User: The target is the probable apo-citrate lyase phosphoribosyl-dephospho-CoA transferase from Streptococcus pyogenes serotype M5. What site does it offer a 64-residue minibinder?

Target: MSKEAYFSGESIQLSDMLRAREERALRQLHLLKEYPEGSLLSVTMNIPGPIKTSPKLLEAFDIVIKAIQTALADDKICYQLRLLPTTGYEYYLITSLPSRDLKLKMIALETELPIGRLMDLDVLVLQNDLPHSISRTVLGGSPRQCFICSKEAKVCGRLRKHSVEEMQTAISKLLHSFFNKDNQSSSSDKTG

Starting binder: MNKDDKEIVKIMKELGISKKMALYLLEQARDDDNIYYMLPGEYEEYQEESEEELLEFIEEVYNQ

Expert: The site includes the target's helix from L14 to Q28, a loop around P48, and a stretch bearing the positively charged K154, R158 and R160. The starting binder has no reliable placement there. However plausible, all structures and binding effects here are computed, not measured.

User: What does the first round's mutation, L15Y in binder helix 1, do?

Expert: It makes little difference in silico, so the start remains the reference, the best design so far. Neither version docks convincingly, leaving no contacts to compare.

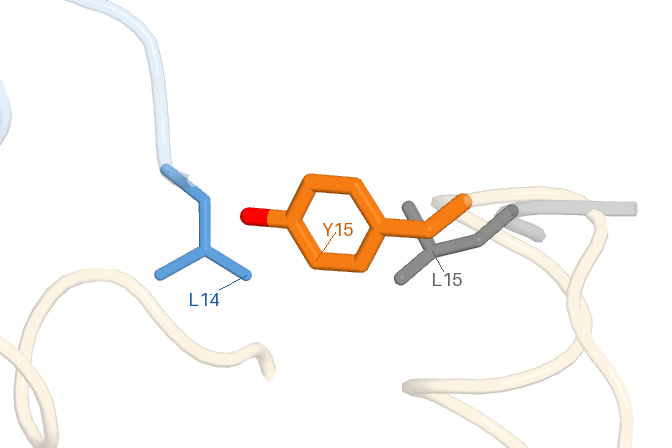
L15Y is shown with target L14, the old side chain in gray, the new in orange and the target in blue. Throughout, dashed lines are the polar contacts of just the one model drawn; a bond that most other predictions lack is treated as absent in the text.

User: And Y46D, in a binder loop?

Expert: This design is far more likely to bind, by the model, and becomes the reference. The binder now settles into a credible pose. Aspartate may suit the positive charges nearby, but it only grazes target L159, so its contacts don't explain so large a gain.

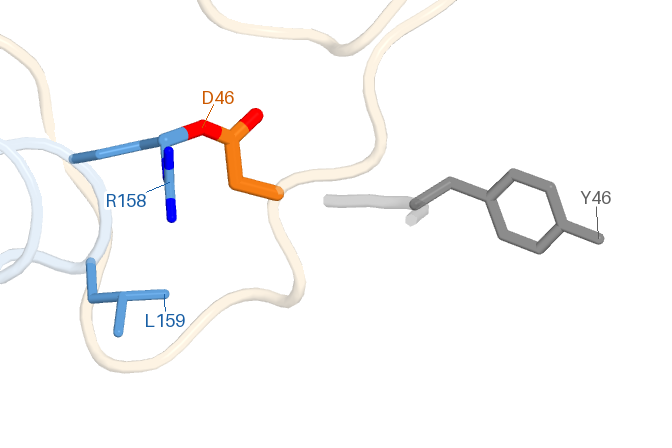
Y46D appears with target R158 and L159, the old binder overlaid on the new pose.

User: What about L25E in helix 2, with N34Q, Y37T and M38Q in helix 3?

Expert: They underperform badly in silico and are dropped. In the reference, binder L25 rests against target R21 and E22, N34 hydrogen-bonds to the target backbone, and Y37 and M38 cover largely nonpolar patches around target P48 and M17. The variant has no dependable pose. Losing hydrophobic contact is a plausible cause, but no single mutation can be blamed.

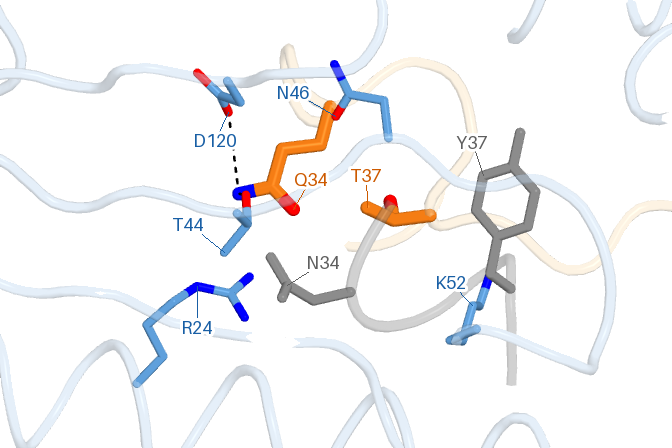
Y37T and N34Q appear with target R24, T44, N46, K52 and D120, the old binder overlaid on the new pose.

User: How does N34E do alone?

Expert: It outperforms the reference in silico and is kept. Asparagine touched target M17 and hydrogen-bonded to the backbone of M45 and I47. Glutamate instead forms salt bridges with target R21 and K52, suggesting that complementary charge helps. Binder D31 also gains a salt bridge to target K154.

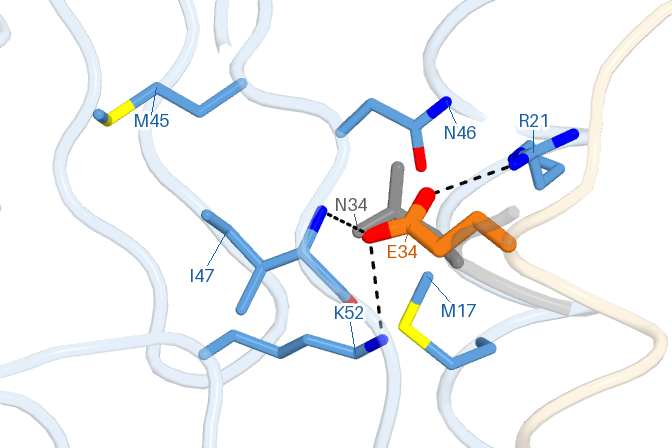
N34E is shown with target M17, R21, M45, I47 and K52.

User: And Y43P, in the loop after helix 3?

Expert: Binding is about as likely, by the model, so the reference stands. Tyrosine lay against target R160 and K161, with a backbone hydrogen bond to R160. Proline, which has no backbone NH, lacks that bond and sits against L159 and R160. New hydrogen bonds elsewhere may compensate.

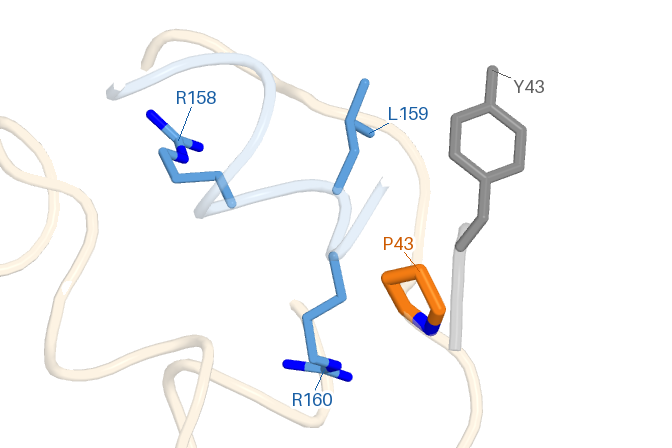
Y43P appears with target R158, L159 and R160, the old binder overlaid on the new pose.

User: What happens with L15Y, Y37D and the loop mutation E44W?

Expert: By the model, this variant is far less likely to bind, and it is discarded. It cannot be placed reliably. Previously, binder L15 met target S15 and R19, E44 brushed target L159, and Y37 nestled among target P48, G157, R160, V164 and M167. A short, charged aspartate probably suits that mostly nonpolar pocket poorly, though this round doesn't isolate it.

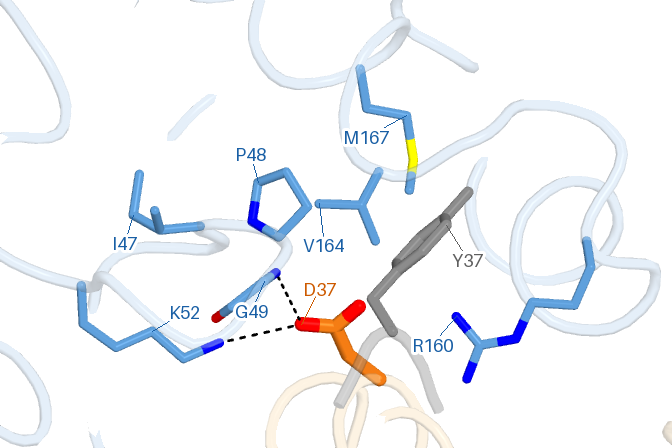
Y37D is shown with target P48, R160, V164 and M167.

User: How about I11T, D31E, P40E and Y43P?

Expert: Together they outperform in silico, and all four carry forward. In helix 1, threonine touches target L14, S15 and L18, as isoleucine did. In helix 2, E31 preserves the salt bridge to target K154. In the loop, E40 only skims target R160, where proline made a backbone hydrogen bond, and P43 again meets target L159 and R160. These contacts don't reveal the source of the gain.

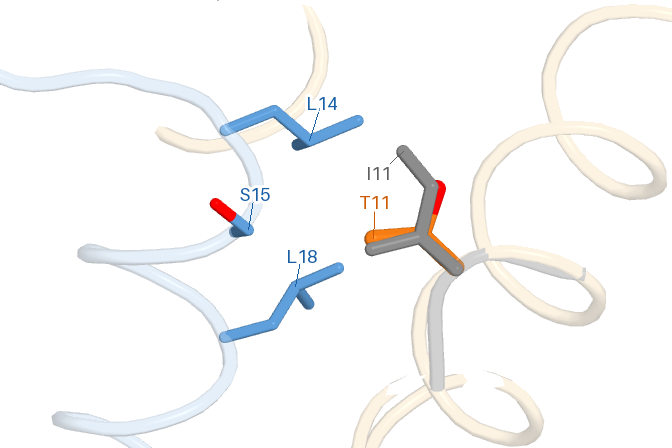
I11T is shown with target L14, S15 and L18.

User: And E27M, D33G and M38L?

Expert: The resulting design is more likely to bind, by the model, and takes over as the reference. Position 27, in helix 2, makes no lasting contact either way. Loop residue G33 gives up aspartate's hydrogen bond to target N46, while L38 retains target I12, M17, G49 and P50 but loses Q13 and L14. Binder E34 gains a hydrogen bond to the backbone of target I47. Glycine's flexibility might allow that, but the credit belongs to the group.

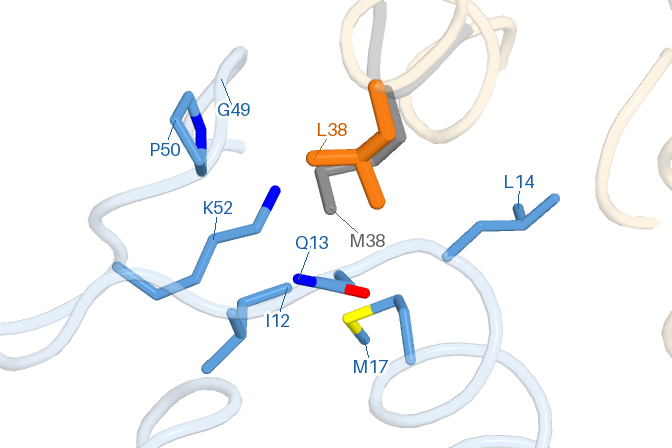
M38L is shown with target I12, Q13, L14, M17, G49 and P50.

User: What does Y36L, in helix 3, do?

Expert: It underperforms in silico and is not kept. Like tyrosine, leucine lies against target G157 and R158 and hydrogen-bonds through its backbone to R160. The cost may be indirect, since binder R30 loses its hold on target R158, and binder K20 its bond to target N128.

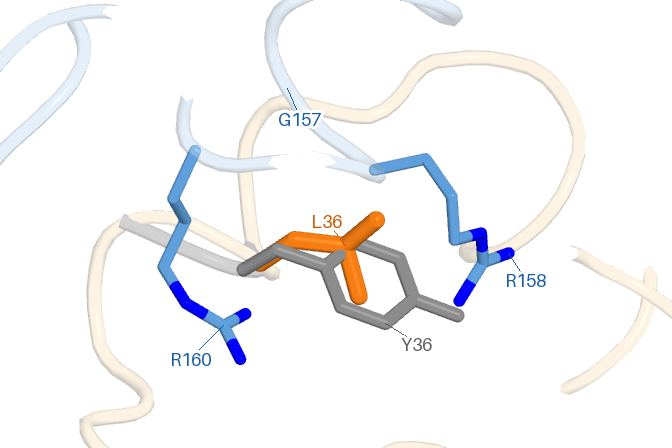
Y36L is shown with target G157, R158 and R160.

User: What about A29E in helix 2, with E34W, Y36H and Y37M?

Expert: Binding becomes less likely, by the model, so the reference stays. W34 trades the salt bridges for packing against target M17, L18 and R21. M37 keeps target P48 and M167 but leaves G157 and V164 for the N46 to G49 loop. H36 retains tyrosine's contacts, and E29 loses alanine's faint touch on target R21. Binder D32 also approaches target D120, a possible repulsion. These effects can't be separated.

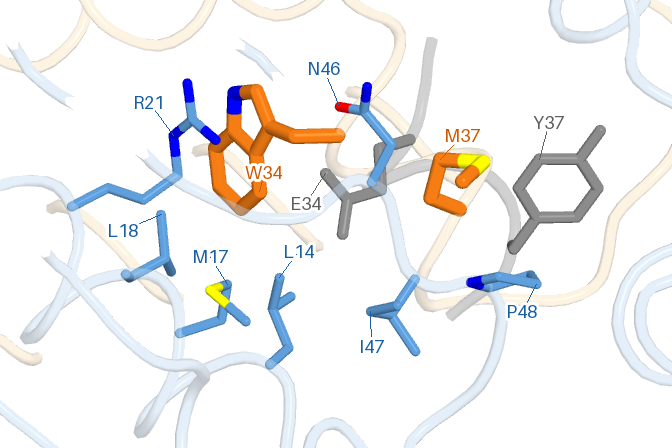
Y37M and E34W are shown with target M17, L18, R21, N46, I47 and P48.

User: And I8V in helix 1, with L15Y, E34N and P43V?

Expert: This round ends roughly level in silico, and nothing is adopted. N34 loses both salt bridges and V43 loses target R160, but V8 reaches target L14 as well as L18, and Y15 adds a hydrogen bond to target S15. Gains and losses may cancel.

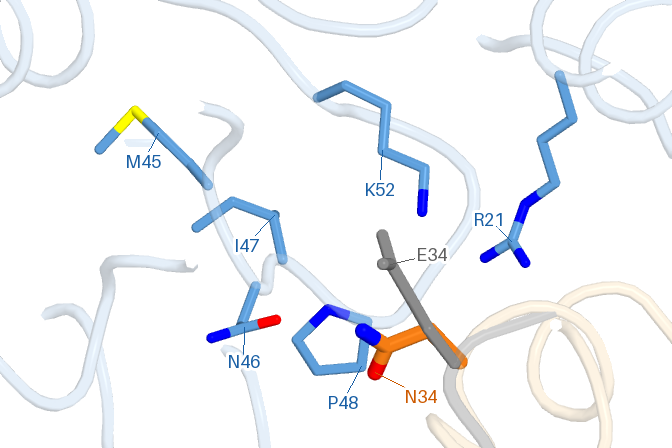
E34N is shown with target R21, N46, I47, P48 and K52.

User: How do D4W in helix 1, R30Q in helix 2 and E34W fare?

Expert: They roughly match the reference in silico and don't replace it. W4 swaps a salt bridge with target R160 for packing against it. W34 loses its salt bridges but hydrogen-bonds to target N46 and contacts P48, F147 and A153. Q30 keeps the backbone bond to target R158 while removing a positive charge beside it, perhaps offsetting the losses.

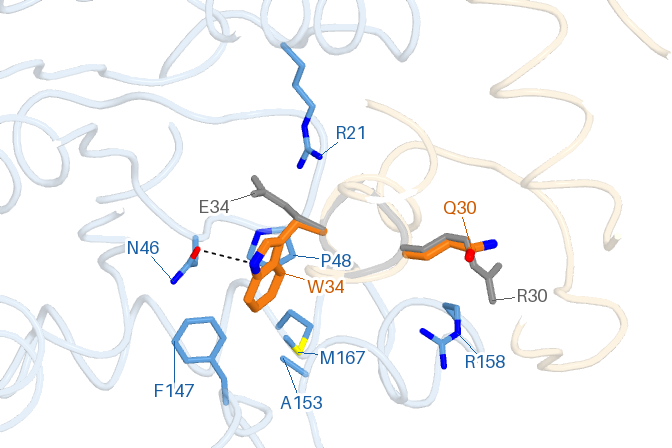
E34W and R30Q are shown with target R21, N46, P48, F147, A153 and R158.

User: And Y36S?

Expert: By the model, it is about as likely to bind, and tyrosine stays. Serine keeps the backbone bond to target R160 but stops touching G157 and R158, so the ring seems dispensable. The hydrogen bonds from binder K20 and R30 vanish here too, so their loss alone can't explain leucine's result.

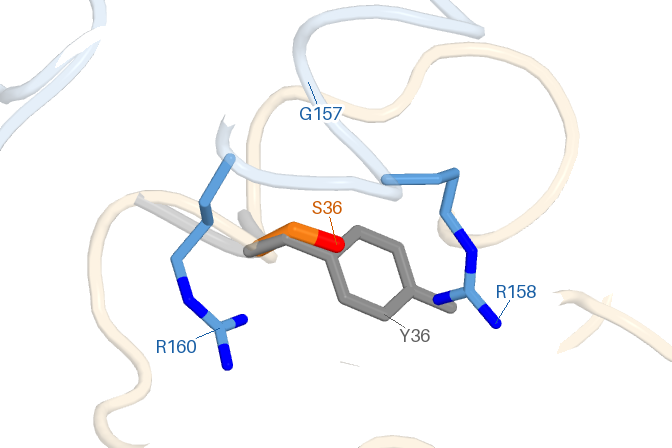
Y36S is shown with target G157, R158 and R160.

User: What about T11F?

Expert: Performance in silico is essentially unchanged, and threonine remains. Both side chains meet target L14, S15 and L18, as isoleucine did, suggesting that this position tolerates varied size and polarity.

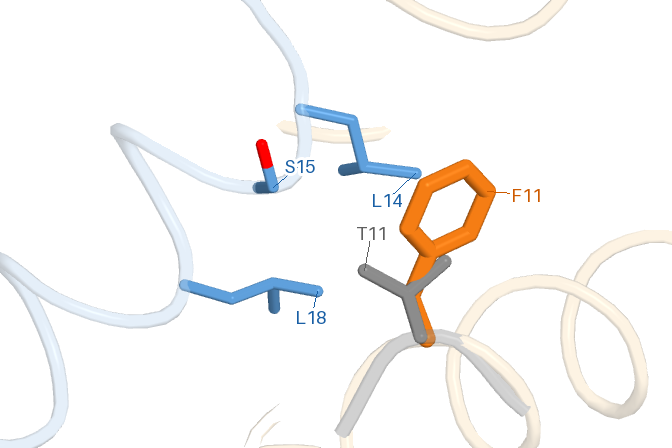
T11F is shown with target L14, S15 and L18.

User: Which design is best overall?

Expert: The one carrying I11T, E27M, D31E, D33G, N34E, M38L, P40E, Y43P and Y46D. It far outperforms the start in silico, with a confidently predicted interface.

Final binder: MNKDDKEIVKTMKELGISKKMALYLLMQAREDGEIYYLLEGEPEEDQEESEEELLEFIEEVYNQ

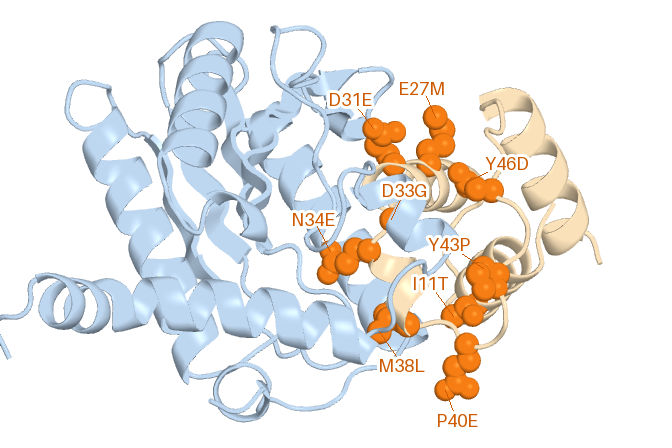
The whole final complex shows the target in pale blue and the binder in pale orange, with side chains that differ from the start as orange spheres.

User: So what does this target want from a binder?

Expert: The predictions favor acidic side chains around a hydrophobic core. In the best design, binder E34 pairs with target R21 and K52, D32 with R21, E31 with K154, D46 and E48 with R158, and D4 with R160. Only D46 and E34 show gains as single mutations, and E34 can be replaced without loss in some combinations.

For the core, the predictions favor nonpolar I35 and L38 against target M17, with binder M21, Y24 and L25 along the same target helix, and Y37 in the pocket at target P48, V164 and M167. Binder position 11 is permissive, while 36 accepts tyrosine or serine. They disfavor leucine at 36 and, more tentatively, small polar or acidic residues at 37, which appear in both large setbacks but always alongside other mutations.